Interviewer: The target is a blue (type 1) copper domain protein from Conexibacter: MRRRVTCLALLSTGAAALLPAVTGAAGSSGSPAAHAAATRTVVLRDIAFNPSRVTIHRGDRVTWQWRDGRTRHNVTSRSFRSASTRSSGSYSVTFGRPGTFAYHCTLHPGMTGSVVVRR

The starting binder is this nanobody: EVQLQASGGGLVQAGGSLRLSCAASGSTFRILSWAWYRQSPGKERELVAKSTAGGTSYADSVKGRFTISNDAAKNTVDLQMNSLKPEDTAVYYCNAEVEYYRDGFHIEDPVWGQGTQVTVSS

Predicted complex (target, then binder):
């Protein structure tokens, strides 16, 4: 059951001074979001963010979707880059750090929301 | 902000050709994908063609007649429209998916150009 055709580069005694790293790349060090960014959707409808509060984990994504007819809205935040005023389409942010990130539409007082990002 | 400027529309007889162009300008950004949409009066906007790193795709109604292409150095996308039919009459919109990285956020934002009218007379 040992010694499959696949050669593991085992560290041996000093007779073989050429020590390649044991398989590189096994722990893909790229973006942590690649492995399971869950996506939560916030719908802009009835001059509101639906839901107005979402709770996600670090690395998850929130997608805002404009579904309020011709009524224009924005997603204005002091923390993440704001989405410009529009009446259709979508906007997505992947949240890489924990915290509570408030936002609002500047066109409609009281139209507010937040993203709560846990570990 | 990234802005898209579309051009190349107009009036053409059935069987003719047109080439639409769309250029992106603005501050630092990266374009993930390009698309062309169209909207006829009384109908919903429909996807016509899309270009991504994985390749191109087309609506069935335009396959073989339309070709999307882009120039990464110029940040432009074109739509070559051949063998035009009256049912291709619509306002055509270019669209780009733009990405930004900032302060622990990764943002993907679709950006739209102004429409350009294409009218195909029989």
């Amino acid at each position: 059951m040992r010694r499959r055709v696949t050669c593991l580069a085992l560290l041996s005694t000093g007779a073989a001074a050429l020590l390649p790293a044991v398989t590189g790349a096994a722990g893909s060090s790229g973006s942590p979001a690649a492995h399971a960014a869950a996506t939560r959707t916030v719908v802009l409808r009835d001059i509101a963010f639906n839901p107005s509060r979402v709770t996600i984990h670090r690395g998850d994504r929130v997608t805002w979707q404009w579904r309020d007819g011709r009524t224009r809205h924005n997603v204005t935040s002091r923390s993440f880059r704001s989405a410009s005023t529009r009446s259709s389409g979508s906007y997505s942010v992947t949240f890489g750090r924990p915290g509570t990130f408030a936002y609002h539409c500047t066109l409609h007082p009281g139209m507010t929301g937040s993203v709560v990002v846990r570990r | 902000e990234v802005q898209l400027q579309a051009s190349g529309g107009g009036l053409v007889q059935a069987g003719g050709s047109l080439r639409l162009s769309c250029a992106a300008s603005g501050s630092t950004f990266r374009i993930l994908s390009w698309a062309w949409y169209r909207q006829s009066p009384g109908k919903e906007r429909e996807l016509v063609a899309k270009s991504t790193a994985g390749g191109t795709s087309y609506a069935d109604s335009v396959k073989g007649r339309f070709t999307i292409s882009n120039d990464a150095a110029k940040n432009t996308v074109d739509l070559q429209m051949n063998s035009l039919k009256p049912e291709d009459t619509a306002v055509y919109y270019c669209n780009a998916e733009v990405e930004y990285y900032r302060d622990g956020f990764h943002i993907e934002d679709p950006v739209w150009g102004q429409g350009t009218q294409v009218t195909v007379s029989s």

How does it sit?

Designer: Every structure and outcome here comes from computing and comparing interfaces, not from measurement. With each chain numbered sequentially, the nanobody's CDR3 loop runs along a target strand, pairing backbones through Gly104, His106 and Glu108. Between them, Phe105 and Ile107 rest against the target, while Asp109 forms a salt bridge with target Arg86.

Interviewer: Binder Asp103 has a backbone hydrogen bond to target Arg97, and Ile107 touches target Arg81, Tyr91 and Val93. Is predicted binding gained or reduced with Asp103Asn/Ile107Val?

Designer: Reduced, and no reliable pose emerges. Valine may cover the strand less well, but a negative charge disappears too.

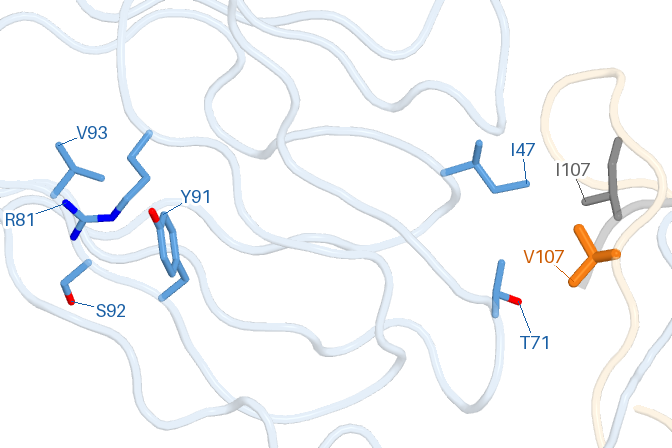
Ile107Val near target Tyr91 and Val93, with the old side chain gray, the new orange and target residues blue. In every panel, a dashed line is a polar contact in that particular model; the discussion ignores those that don't recur across predictions.

Interviewer: Tyr100 and Ile107 both touch target Arg81, and Glu108 pairs with target Ser92. Does Tyr100Ser/Ile107Arg/Glu108Ser make a weaker predicted binder?

Designer: Yes, weaker, with an uncertain placement. Arginine probably suits neither the hydrophobic patch nor the positive target Arg81.

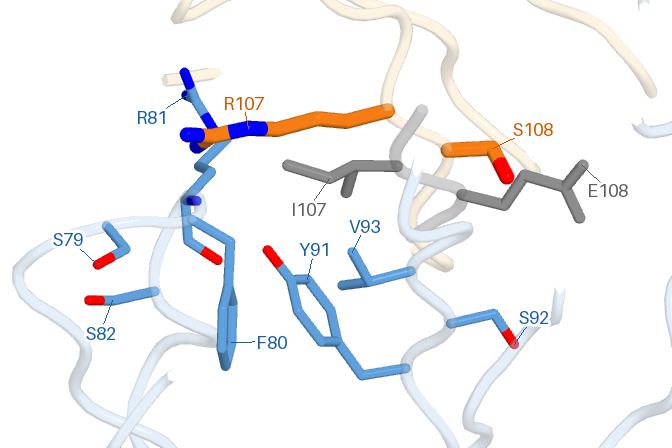
Ile107Arg/Glu108Ser overlaid on the earlier pose, near target Arg81, Tyr91 and Ser92.

Interviewer: Asp103 and Asp109 each meet a target arginine. Is modelled binding lower or higher after Asp103Glu/Asp109Ser?

Designer: Lower, without a dependable pose. Serine cannot keep the salt bridge to target Arg86, which may contribute.

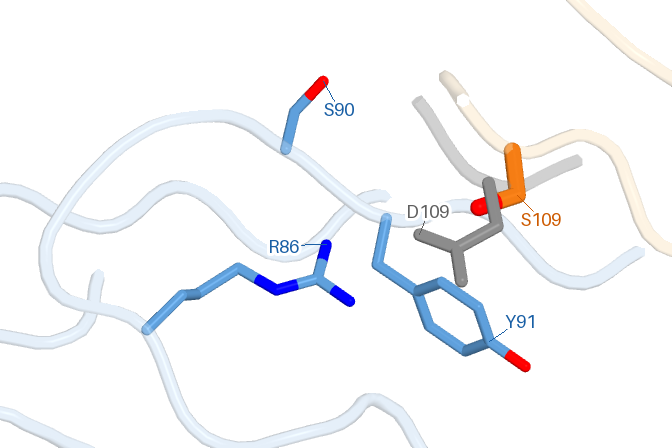
Asp109Ser near target Arg86 and Tyr91.

Interviewer: Tyr100 leans on target Arg81, while Arg102, also in CDR3, has no steady partner. Is Tyr100Gln/Arg102Trp likely to strengthen binding?

Designer: No, it is predicted to be about neutral, so it isn't kept. Both new residues only graze the target. The pose shifts, Asp103 gains a salt bridge to target Arg97, and Pro110 leaves target Ser90, changes that may cancel out.

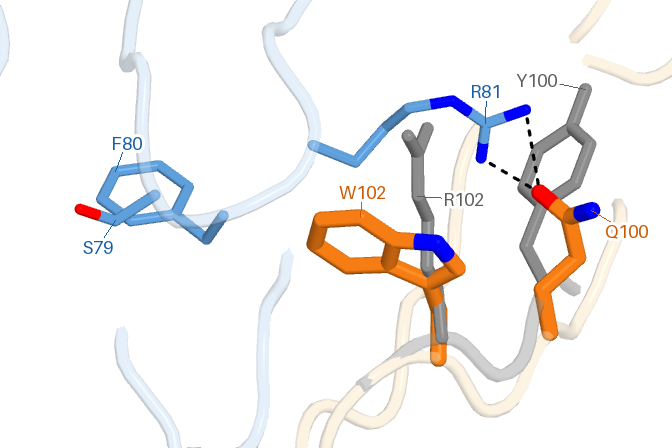
Tyr100Gln/Arg102Trp near target Ser79, Phe80 and Arg81.

Interviewer: Gly104 pairs with target Gly96, Asp109 bridges to target Arg86, and Pro110 touches target Ser90. What is the predicted effect of Gly104Leu/Asp109Gln/Pro110Arg?

Designer: Decline. The pose is unresolved, but removing an acid and adding a positive charge near target Arg86 is plausibly costly.

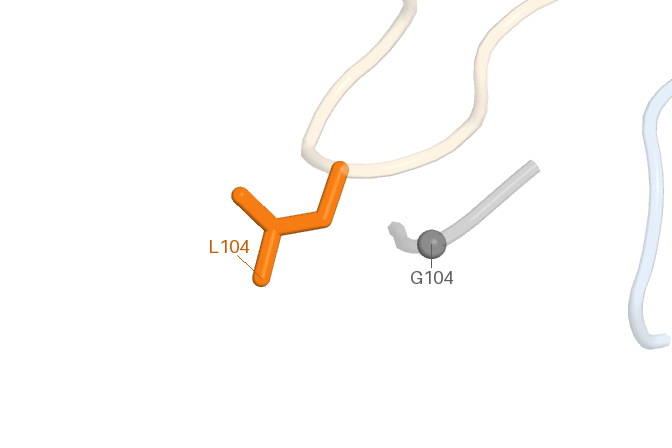
Gly104Leu overlaid on the earlier pose.

Interviewer: Ser57 in CDR2 has no steady contact, while His106 and Glu108 pair with target Thr94 and Ser92. Is computed binding gained or reduced with Ser57Tyr/His106Ser/Glu108Ser?

Designer: Reduced, with no trustworthy placement. Serines can make the same backbone bonds, but may hold a strand shape less well.

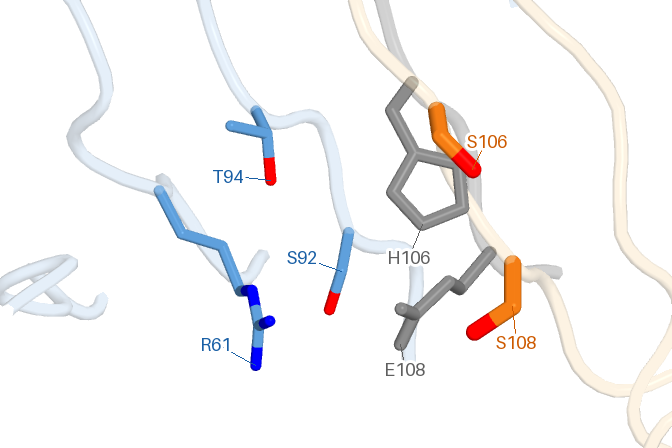
His106Ser/Glu108Ser overlaid on the earlier pose, near target Arg61, Ser92 and Thr94.

Interviewer: Phe105 nestles among target residues including Val93, Phe95 and Phe101, while Tyr100 and His106 meet target Arg81 and Thr94. Does Tyr100Val/Phe105Tyr/His106Phe weaken predicted binding?

Designer: Yes, and the pose becomes doubtful. Burying tyrosine's hydroxyl in that largely hydrophobic pocket could be unfavorable, though this trial doesn't isolate it.

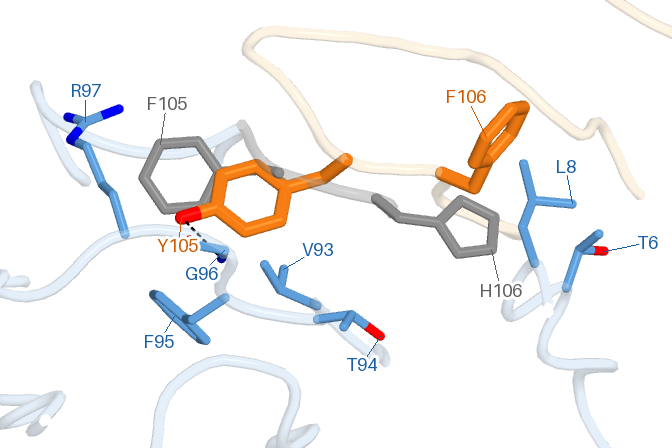
Phe105Tyr/His106Phe near target Val93, Thr94 and Phe95.

Interviewer: So the start is still the current lead. Ile31 in CDR1 has no steady contact, and His106 pairs with target Thr94. Is predicted binding lower or higher after Ile31Val/His106Arg?

Designer: Much higher, and this becomes the current lead. Arg106 keeps the backbone bond, Val31 still has no steady partner, and Glu108 now also rests against target Ser92. The contacts hardly explain so large a gain. Arginine may favor the strand shape, but either mutation could be responsible.

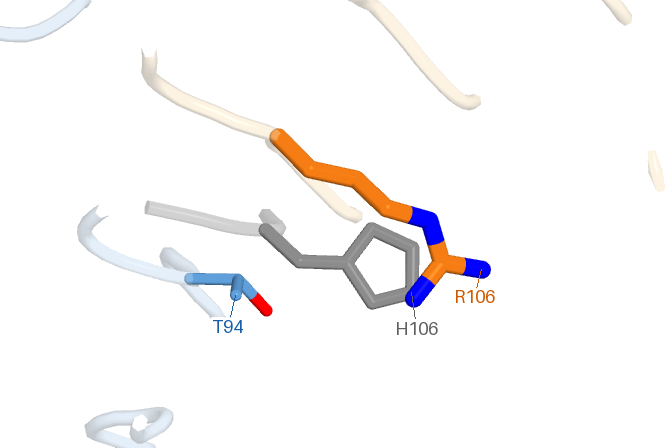
His106Arg near target Thr94, with the old binder overlaid on the new pose.

Interviewer: Tyr100 touches target Arg81, Asp103 bonds to target Arg97, and Ile107 covers target Tyr91 and Val93. Is Tyr100Gln/Asp103Gly/Ile107Glu likely to strengthen binding?

Designer: No, it is predicted to weaken it greatly, leaving no clear pose. A charge on the hydrophobic patch is a likely cause, and glycine may loosen the loop.

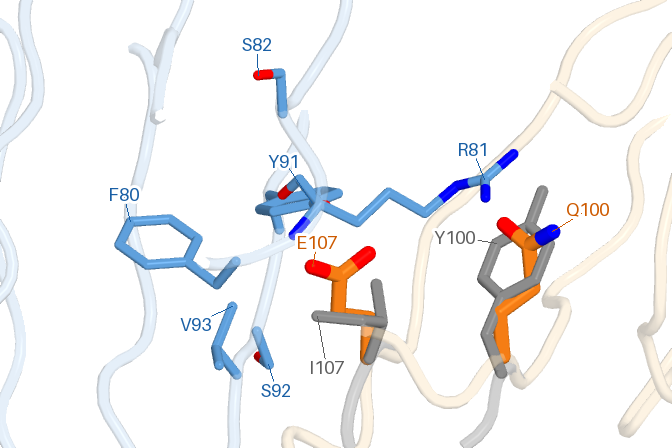
Tyr100Gln/Ile107Glu overlaid on the earlier pose, near target Arg81, Tyr91 and Val93.

Interviewer: Phe105 fills its pocket, and in the current lead Glu108 also forms a salt bridge with target Arg61. How would you sum up the predicted effect of Phe105Ile/Glu108Gln?

Designer: A steep decline, with placement uncertain. Branched isoleucine probably fills the pocket less well than a flat ring, and glutamine lacks the charge for that bridge.

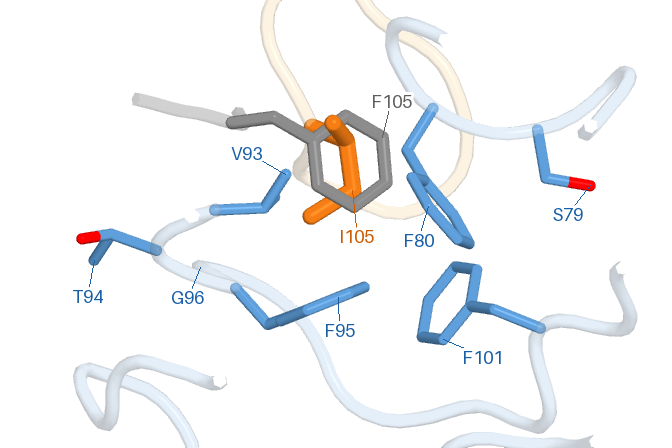
Phe105Ile near target Val93, Phe95 and Phe101.

Interviewer: Glu108 and Asp109 bridge to target Arg61 and Arg86. Is modelled binding gained or reduced with Glu108Leu/Asp109Val?

Designer: Greatly reduced, and no convincing pose remains. Hydrophobic side chains can form neither salt bridge, which may explain the drop without showing which matters more.

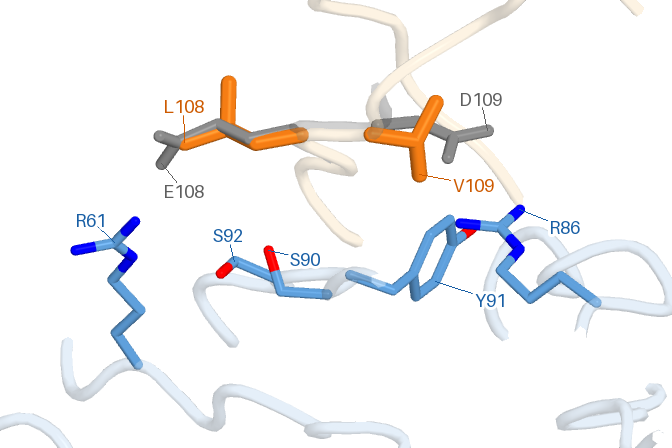
Glu108Leu/Asp109Val overlaid on the earlier pose, near target Arg61 and Arg86.

Interviewer: Tyr100 touches target Arg81, Phe105 occupies the pocket, and Arg106 pairs with target Thr94. Does Tyr100Arg/Phe105Trp/Arg106Lys make a weaker predicted binder?

Designer: Yes, far weaker, and it cannot be placed reliably. Tryptophan may be too bulky, and Arg100 could repel target Arg81.

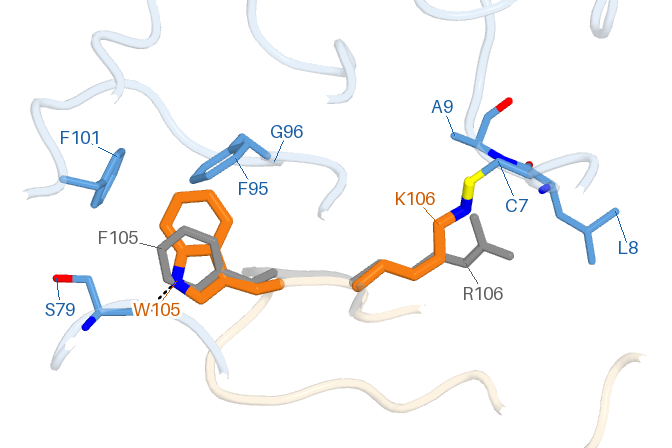
Phe105Trp/Arg106Lys near target Ser79, Phe95 and Phe101.

Interviewer: Leu32 in CDR1 has no steady contact, while Glu108 meets target Arg61 and Ser92. Is computed binding lower or higher after Leu32Glu/Glu108Ser?

Designer: Lower. Ser108 keeps the backbone bond but loses the salt bridge and the packing against target Ser92. Those losses may matter, or Glu32, which finds no target partner, may unsettle the nanobody's own loops.

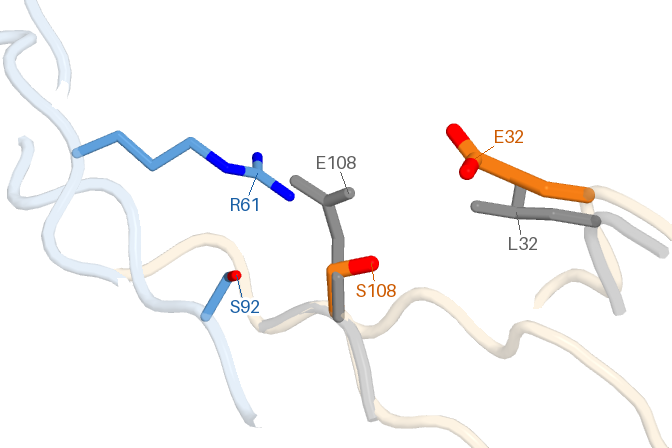
Leu32Glu/Glu108Ser, shown with target Arg61 and Ser92.

Interviewer: Gly104 pairs with target Gly96, Glu108 bridges to target Arg61, and Pro110 touches target Ser90. Is Gly104Ser/Glu108Lys/Pro110Asp likely to strengthen binding?

Designer: Yes, a gain is predicted, making this the current lead. Ser104 keeps its backbone bond, fits against target Gly96 and Arg97, and hydrogen bonds to the latter. Lys108 retains only the backbone pairing, and Asp110 just brushes the target. Asp109 adds a hydrogen bond to the backbone of target Ala83, and Arg106 settles against target Thr94, though near the like charge of target Arg61.

These gains apparently outweigh losing the salt bridge, along with the contacts of Tyr100, Asp103 and Phe105 with target Arg81, Arg97 and Phe80, respectively. No single mutation can take the credit.

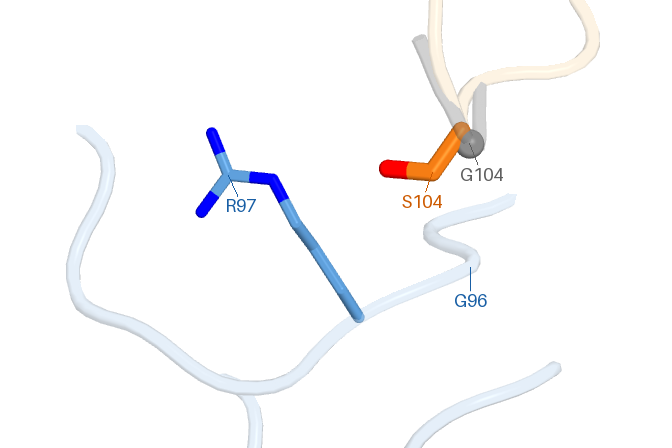
Gly104Ser near target Gly96 and Arg97.

Interviewer: Arg102 now skims the target loop around Ser79, Ile107 covers target Tyr91 and Val93, and Val111 in CDR3 grazes target Ala83. In brief, what is predicted for Arg102Phe/Ile107Leu/Val111Leu?

Designer: A large decline. The pose shifts, with Phe102 against target Phe80 and Arg81, Leu107 still on its patch, and Phe105 regaining target Phe80. Leu111 has no steady contact, and Asp109 loses its bond to target Ala83. The added packing may pull the loop out of its better alignment.

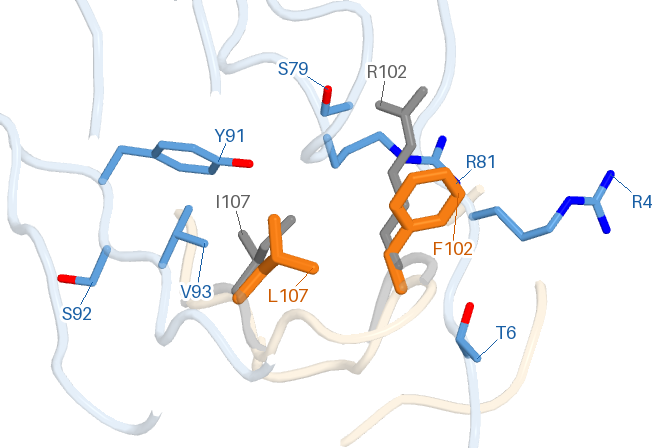
Arg102Phe/Ile107Leu near target Arg81, Tyr91 and Val93, with the old binder overlaid on the new pose.

Interviewer: Which design comes out best overall?

Designer: The one carrying Ile31Val/Gly104Ser/His106Arg/Glu108Lys/Pro110Asp, predicted to bind far better than the start. Its interface is modelled with moderate confidence and includes a salt bridge from framework Glu44 to target Arg70.

Its sequence is: EVQLQASGGGLVQAGGSLRLSCAASGSTFRVLSWAWYRQSPGKERELVAKSTAGGTSYADSVKGRFTISNDAAKNTVDLQMNSLKPEDTAVYYCNAEVEYYRDSFRIKDDVWGQGTQVTVSS

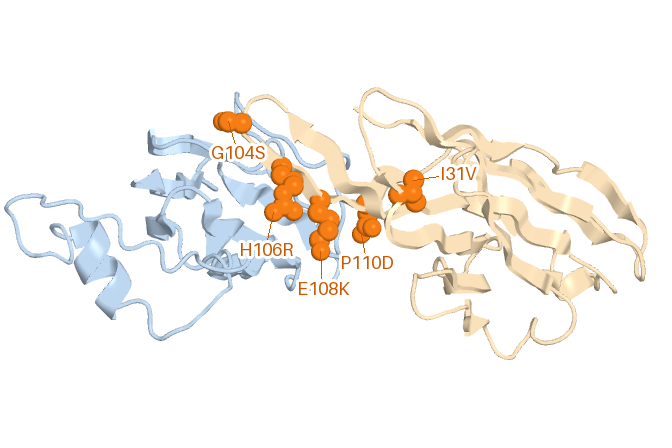
The final complex, with the target pale blue, the binder pale orange and side chains that differ from the start as orange spheres.

Interviewer: What does this target want from a binder?

Designer: The predictions favor an extended CDR3 whose positions 104, 106 and 108 pair backbones with target Gly96, Thr94 and Ser92. They favor phenylalanine at 105 for the pocket, isoleucine at 107 over target Tyr91 and Val93, and aspartate at 109 facing target Arg86. Small, polar serine fits at 104 and arginine at 106, while 108 accepts a long side chain of either charge.

They disfavor replacing Phe105, Ile107 or Asp109, even conservatively at the first two, and extra aromatic bulk at 102 brings no predicted benefit. Since every trial combines mutations, these preferences remain inferences.